Substitutions in a minibinder against a bacterial DUF4258 domain-containing protein

The binder covers a surface of the bacterial DUF4258 domain-containing protein made mostly of strands, bordered by loops and part of a helix. Aliphatic side chains and tyrosines lie there among arginines and aspartates.

Target sequence: MSTTILNRIRQAIREKRYLISDHALEEADSDDLRLDDILNVLRHGALDSSYTDDPRGPRYVIRGEVHEDEVDVVCRFRRDGMLLIIITVYVVD

Starting minibinder, 64 residues: MILVFFSVKVTERTEREAYQAGLRHLFANYPEARGLTPRELDGNVFRLPDGDWLFYAFFEIPEQ

This is the structural model for those sequences.
């Protein structure tokens, strides 16, 4: 069940089938997070939330630890189900 | 074709208002996007922890 979406996300990361918004990069920079930190949250984190009732497609929040912080990465797949779009990132307070 | 991943942070009370505000920003920056359908824009809004919204859109426009 839950392994299906996490596996798909991790596969997209392994296969470099992703894009990151400029906003997500700016948010990461302001929180002293590097690109690789974001990718590591997707590689090793857990599904925190999913918003599957959205008529524009499901969105996922993946939560992982970076240094001493919990970090959320918000992402979705494009309609083709292949390209992962990383929408934003933030430190959980 | 050029692939655009546009995003902007907006302050609105509702999801609908946030989406409309995001569209206004999008069309100001990419007038070419006005001719695209909602499906072609492939956009939405996401509620941020600070209470603002992130508008994003992911679409294609012709090369200049």

All structures and binding changes here come from a model's assessment of each variant's interface, so they are computed rather than measured. Each mutant is made from, and compared with, the best design so far, and its substitutions carry forward only where stated.

Mutant 1. Binder P49, in a loop, rests on target Y90, while binder L54, in strand 3, touches target H23 and I87. What is the likely effect of P49T/L54K? Result: Likely a loss in binding. The mutant cannot be placed confidently on the target. Both substitutions make nonpolar contact residues more polar, and either could be responsible.

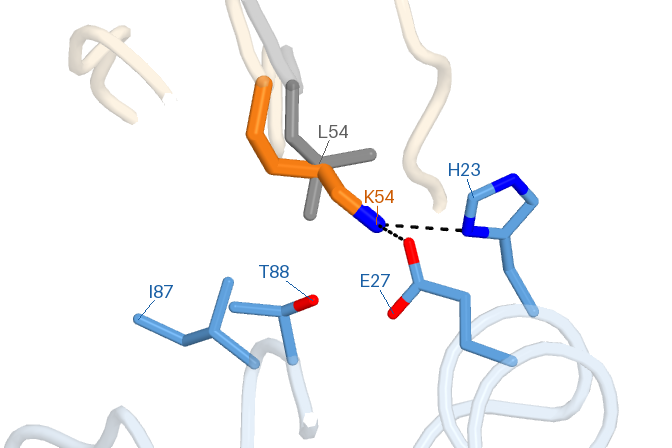
L54K near target H23, E27, I87 and T88, with the old side chain gray, the new one orange and target residues blue. In every panel, a dashed line is a polar contact in that particular model; some don't hold up in repeat predictions, and the text doesn't count them.

Mutant 2. Binder N44, in strand 2, hydrogen-bonds to target D54. Does N44D bring about stronger binding? Result: No, predicted binding stays about the same. The aspartate forms salt bridges with target R56 and R59 but sits near the negative D54, so attraction and repulsion may cancel.

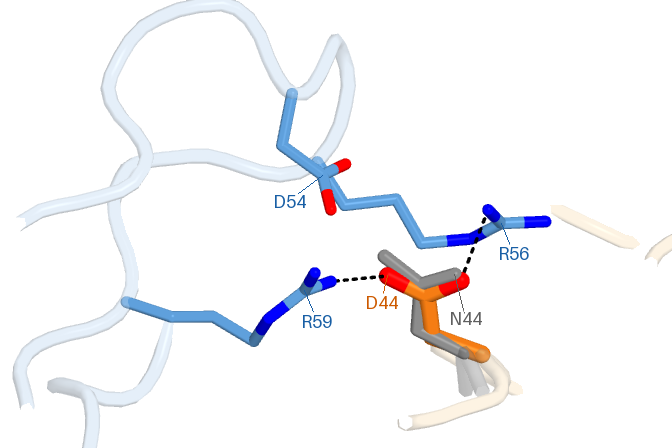
N44D with target D54, R56 and R59.

Mutant 3. Binder Y19, in helix 1, only grazes target R56. Is Y19W likely to harm binding? Result: No, it is likely neutral. The larger ring lies against R56, and binder D42 meets target R79, but binder E15 nears the like-charged target D54. These changes may offset one another.

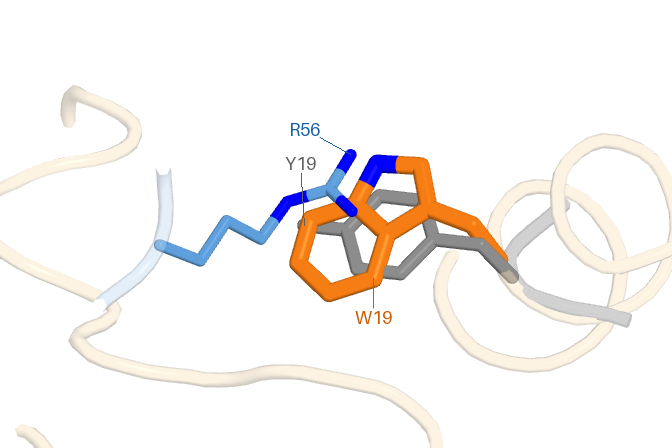
Y19W beside target R56.

Mutant 4. Binder F58, in strand 3, nestles among target L19, R78, L83 and I85. What is the likely effect of F58Y? Result: Binding likely weakens. No reliable arrangement of the complex emerges. The added hydroxyl may be too polar or bulky for this largely hydrophobic patch.

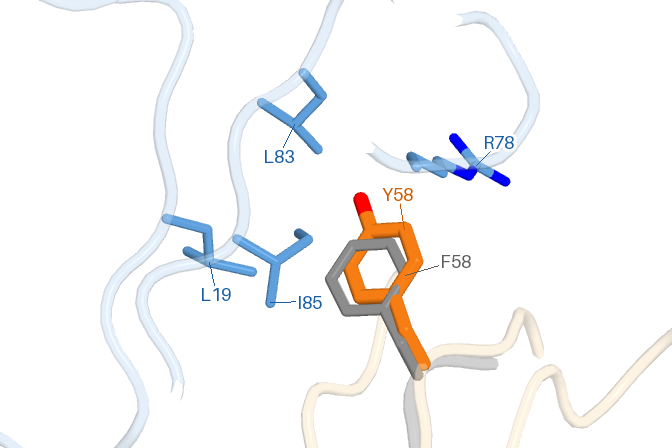
F58Y among target L19, R78, L83 and I85.

Mutant 5. Binder L54 touches target H23 and I87, and binder F58 covers the patch around target L83. Does L54W/F58E strengthen binding? Result: No, predicted binding roughly matches the best design so far. The tryptophan spreads over target H23, A24, E27, I87 and T88 and hydrogen-bonds to the I87 backbone. The glutamate trades hydrophobic contacts for salt bridges with target R76 and R78. A gain at one position may mask a loss at the other.

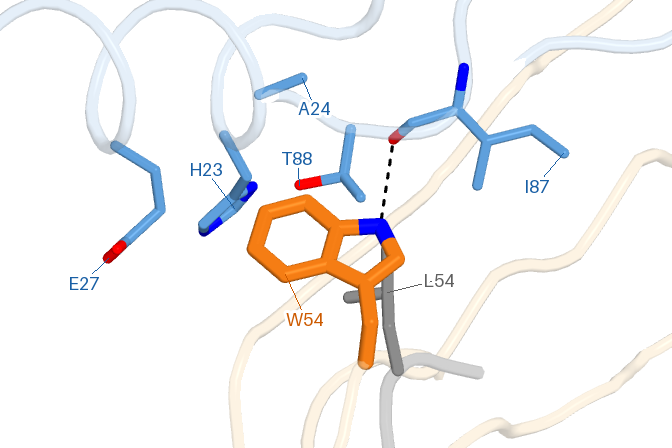
L54W with target H23, A24, E27, I87 and T88.

Mutant 6. Binder Y56, in strand 3, leans on target I87. Is Y56I likely to harm binding? Result: Yes, it is likely harmful. The binder's placement becomes uncertain. A short, branched isoleucine may not reach the surface that the ring covers.

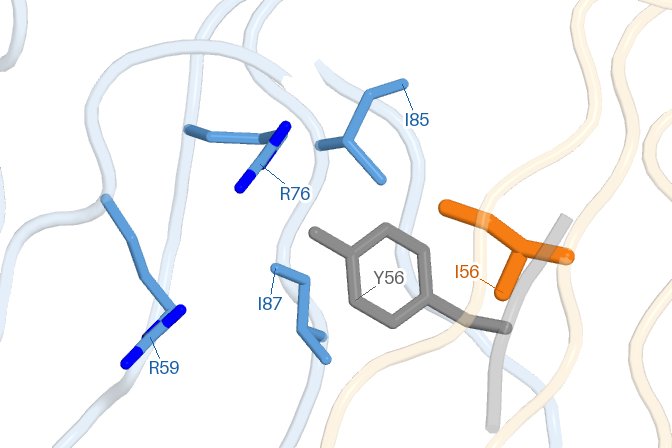
Y56I near target R59, R76, I85 and I87.

Mutant 7. Y56M puts a flexible chain in place of that same ring beside target I87. Does it bring about stronger binding? Result: No, binding is predicted to weaken, and there is no dependable model of the complex. Since isoleucine also loses ground, hydrophobicity alone seems insufficient, and the flat ring or its hydroxyl may matter.

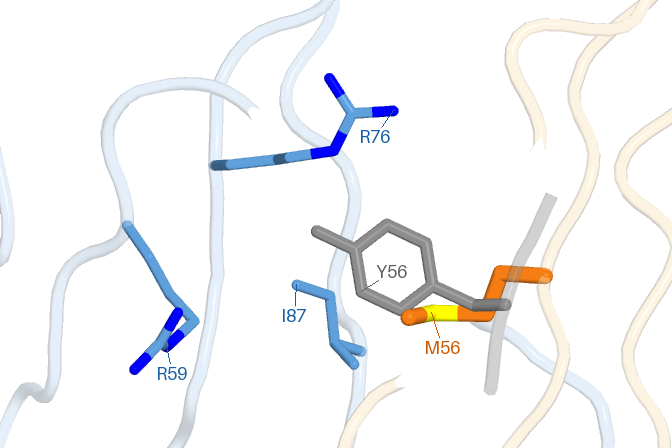
Y56M near target R59, R76 and I87.

Mutant 8. Binder F46, in strand 2, sits against target R59, V74 and T88. What is the likely effect of F46G? Result: Likely a loss in binding. The prediction does not settle on a bound position. Glycine removes the whole side chain, probably leaving a gap and perhaps loosening the strand.

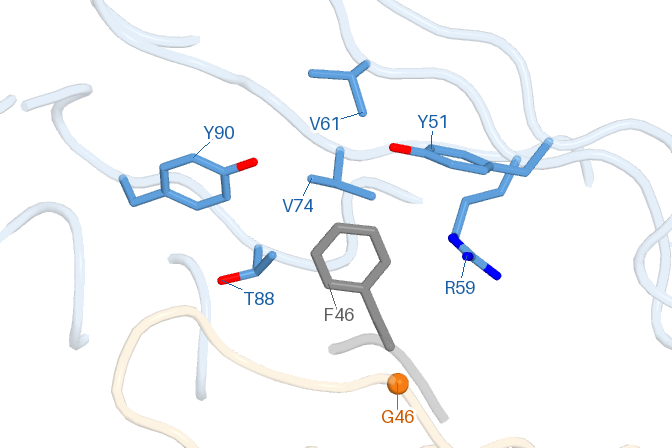
F46G with target Y51, R59, V61, V74, T88 and Y90.

Mutant 9. Binder F58 contacts target L19, R78, L83 and I85. Is F58E alone likely to harm binding? Result: Yes, it is likely harmful, and its contacts cannot be assigned with confidence. A charge probably suits the hydrophobic patch poorly. Mutant 5 differs only by L54W, which suggests that the tryptophan compensates there.

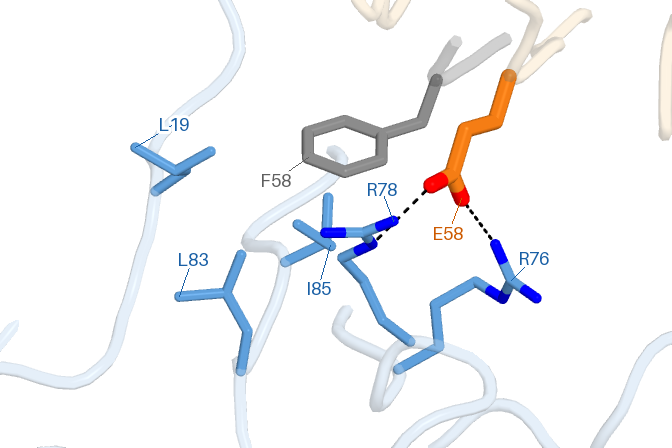
F58E among target L19, R76, R78, L83 and I85.

Mutant 10. Binder R39, in a loop, lies close to target R79, which is also positive. What is the likely effect of R39Q? Result: Likely a large gain in binding, and R39Q carries forward. The glutamine rests against R79, with a backbone hydrogen bond between the residues, so relief of repulsion is a plausible cause. Elsewhere, binder F46 exchanges target T88 for Y51, and binder E15 approaches target D54.

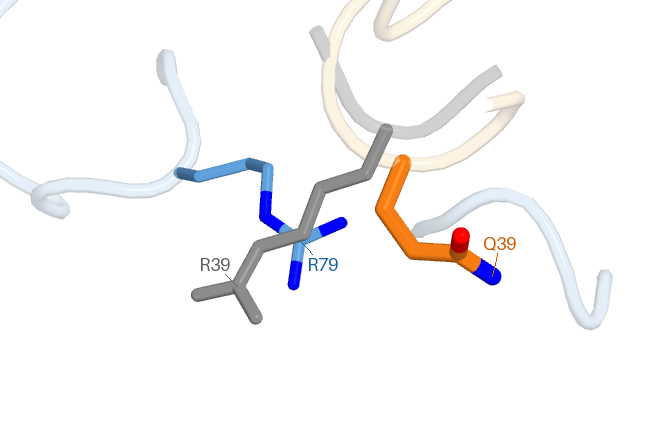
R39Q beside target R79.

Mutant 11. Binder E15, in helix 1, now sits near the like-charged target D54. Does E15K strengthen binding? Result: No, predicted binding weakens. The lysine forms a salt bridge with D54 but comes close to target R59, and hydrogen bonds from binder D42 and N44 to target R76 and R56, respectively, disappear. These costs may outweigh the new pairing.

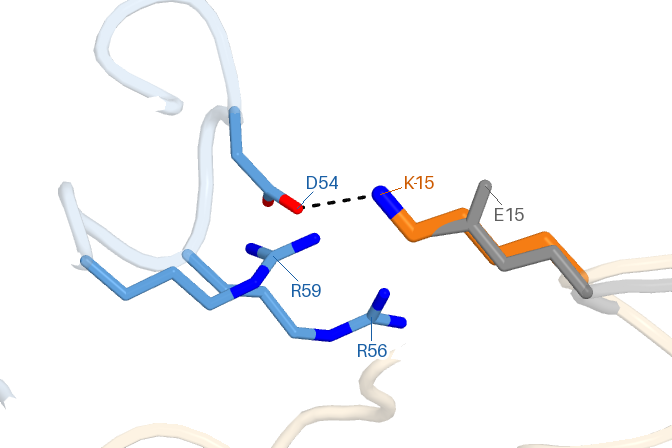
E15K with target D54, R56 and R59.

Mutant 12. Binder F46 now touches target Y51, V61 and V74. Is F46W likely to harm binding? Result: No, it is likely beneficial, and F46W joins R39Q. The tryptophan keeps those contacts, adds target R59 and hydrogen-bonds to target Y90. Binder Y56 and the V45 backbone gain hydrogen bonds to R59, although binder Q39 loses its bond to target R79. A larger ring with a hydrogen-bond donor seems to fit this site better.

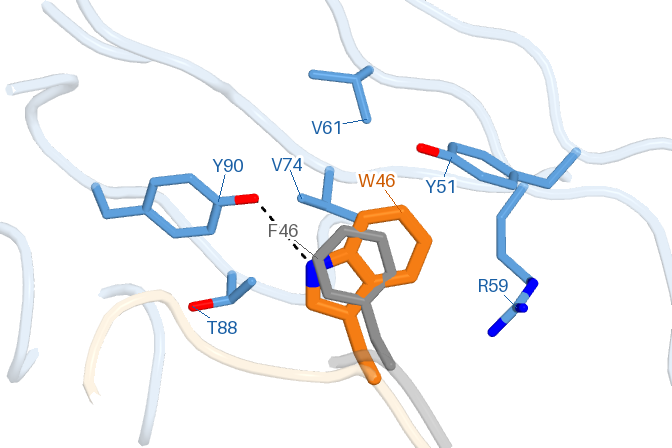
F46W with target Y51, R59, V61, V74, T88 and Y90.

Mutant 13. Binder G43, in strand 2, makes only glancing contact with target R56. What is the likely effect of G43D? Result: Binding likely weakens. The aspartate hardly engages R56 despite its opposite charge. Binder Q39 regains its backbone hydrogen bond, but binder W46 loses its bond to target Y90, perhaps because the strand shifts.

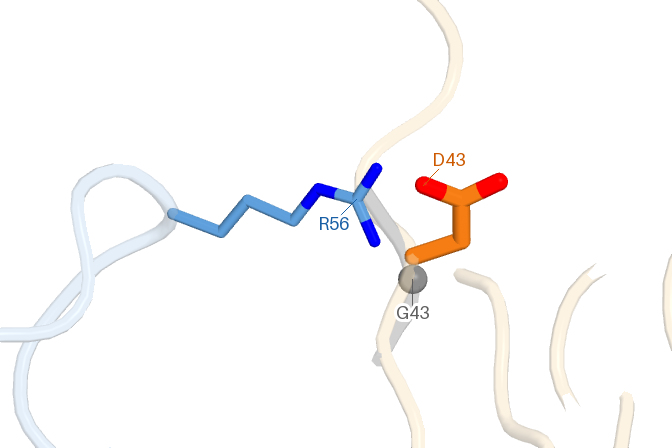
G43D beside target R56.

Mutant 14. G43N places a neutral side chain at the same marginal contact with target R56. Does it bring about stronger binding? Result: No, weaker binding is expected. The asparagine only brushes R56, and binder L3 gains contact with target L19, so the contacts do not explain the loss. Both results at position 43 could reflect a backbone shape that favors glycine.

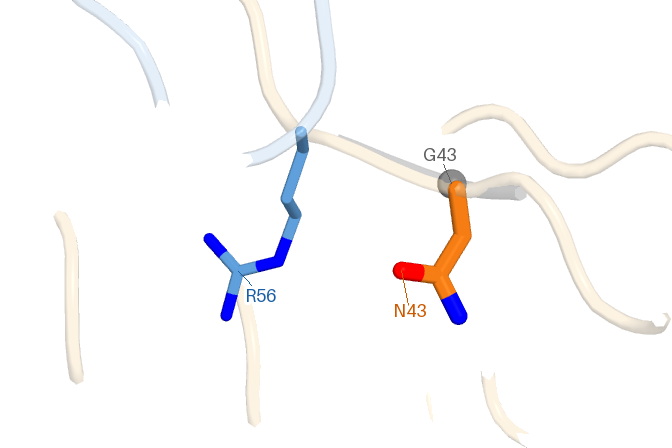
G43N beside target R56.

Mutant 15. Binder N44 hydrogen-bonds to target D54 and now also touches target R56. Is N44E likely to harm binding? Result: Yes, it is likely very harmful. The glutamate forms salt bridges with target R56, R59 and R76 but lies near D54. Binder W46 loses its bond to target Y90, and binder Y19 leaves R56. Since aspartate is tolerated in the starting design, the extra length, or the changed surroundings, may make the charge disruptive.

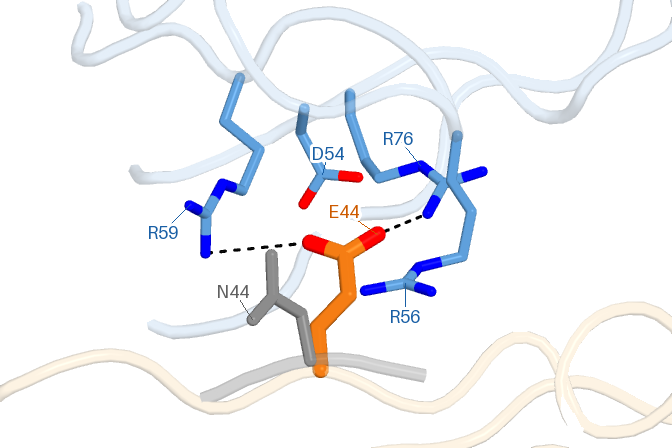
N44E with target D54, R56, R59 and R76.

Mutant 16. Binder V45, in strand 2, makes a backbone hydrogen bond to target R59. What is the likely effect of V45Q? Result: Likely a loss in binding. That bond survives, but the one from binder Y56 to R59 does not. Valine favors strands and may help hold its neighbors in position.

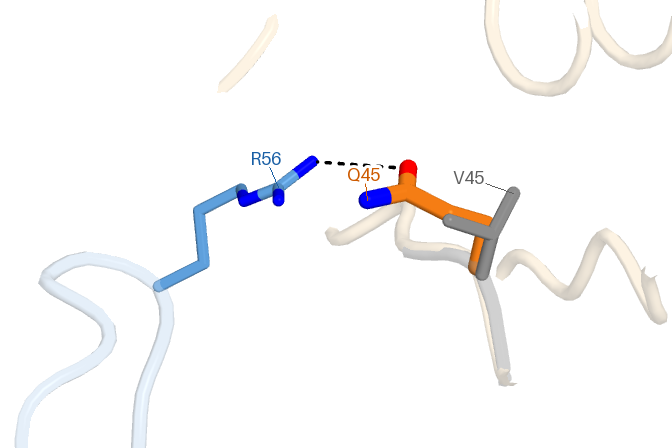
V45Q near target R56.

Mutant 17. Binder F5, in strand 1, covers target L19, I20, S21 and I85, while binder F58 meets target L19, R78, L83 and I85. Does F5L/F58L strengthen binding? Result: Yes, stronger binding is predicted, and both substitutions carry forward. Binder L5 keeps the same partners, while L58 retains only target R78 and I85. No new contact explains the gain. Two smaller hydrophobic side chains may share the patch more comfortably, but neither can be credited alone.

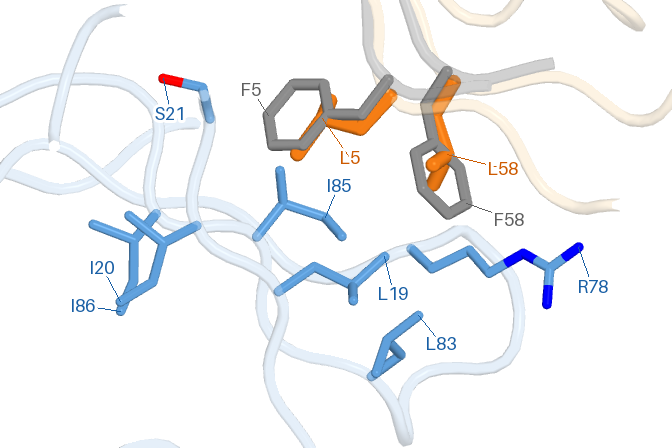
F5L/F58L with target L19, I20, S21, R78, L83, I85 and I86.

Mutant 18. Binder D42, in a loop, forms a salt bridge with target R76, and binder V45 has its backbone bond to target R59. Is D42K/V45D likely to harm binding? Result: Yes, it is likely very harmful. Both interactions vanish, and the lysine finds no lasting partner. The new aspartate pairs with target R56, but binder N44 and W46 lose their hydrogen bonds to target D54 and Y90, respectively. The charge reversal, the loss of valine, or both may be responsible.

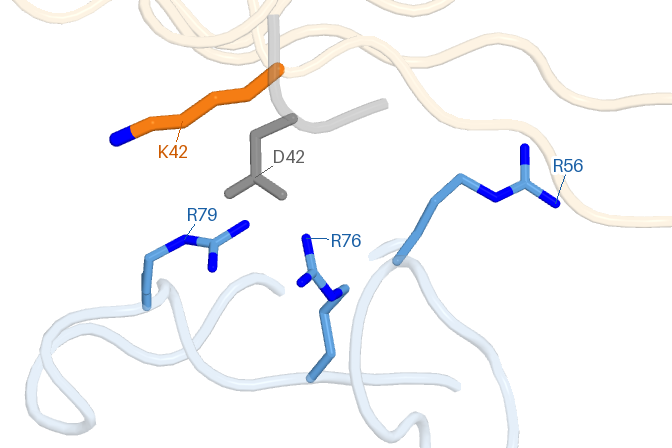
D42K near target R56, R76 and R79.

The best design overall is mutant 17, which carries F5L/R39Q/F46W/F58L and is predicted to bind far better than the start.

Final sequence: MILVLFSVKVTERTEREAYQAGLRHLFANYPEARGLTPQELDGNVWRLPDGDWLFYALFEIPEQ

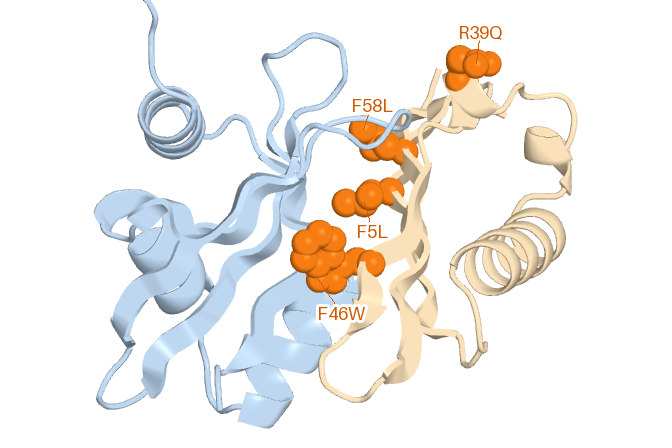
The final complex, with the target pale blue, the binder pale orange and side chains that differ from the start as orange spheres.

The predictions favor a binder whose strands present hydrophobic side chains of suitable shape. Tryptophan at 46 covers target Y51, R59, V61 and V74 and bonds to Y90. Tyrosine at 56 lies on target I87 and R76 and bonds to R59. Leucines at 5 and 58 together suit the patch around target I85. Proline at 49 and leucine at 54 complete the surface, and tryptophan at 54 looks promising, though it is tested only alongside F58E.

Around these contacts, the predictions favor neutral glutamine at 39 beside target R79, aspartate at 42 facing target R76, and glycine, asparagine and valine at 43 to 45. They disfavor removing the rings at 46 or 56, adding polarity at 58, and placing positive charge at 15 or 39. Extra negative charge is no sure help on this arginine-rich surface: none of the added acidic residues gives a mutant with better predicted binding, even when new salt bridges form.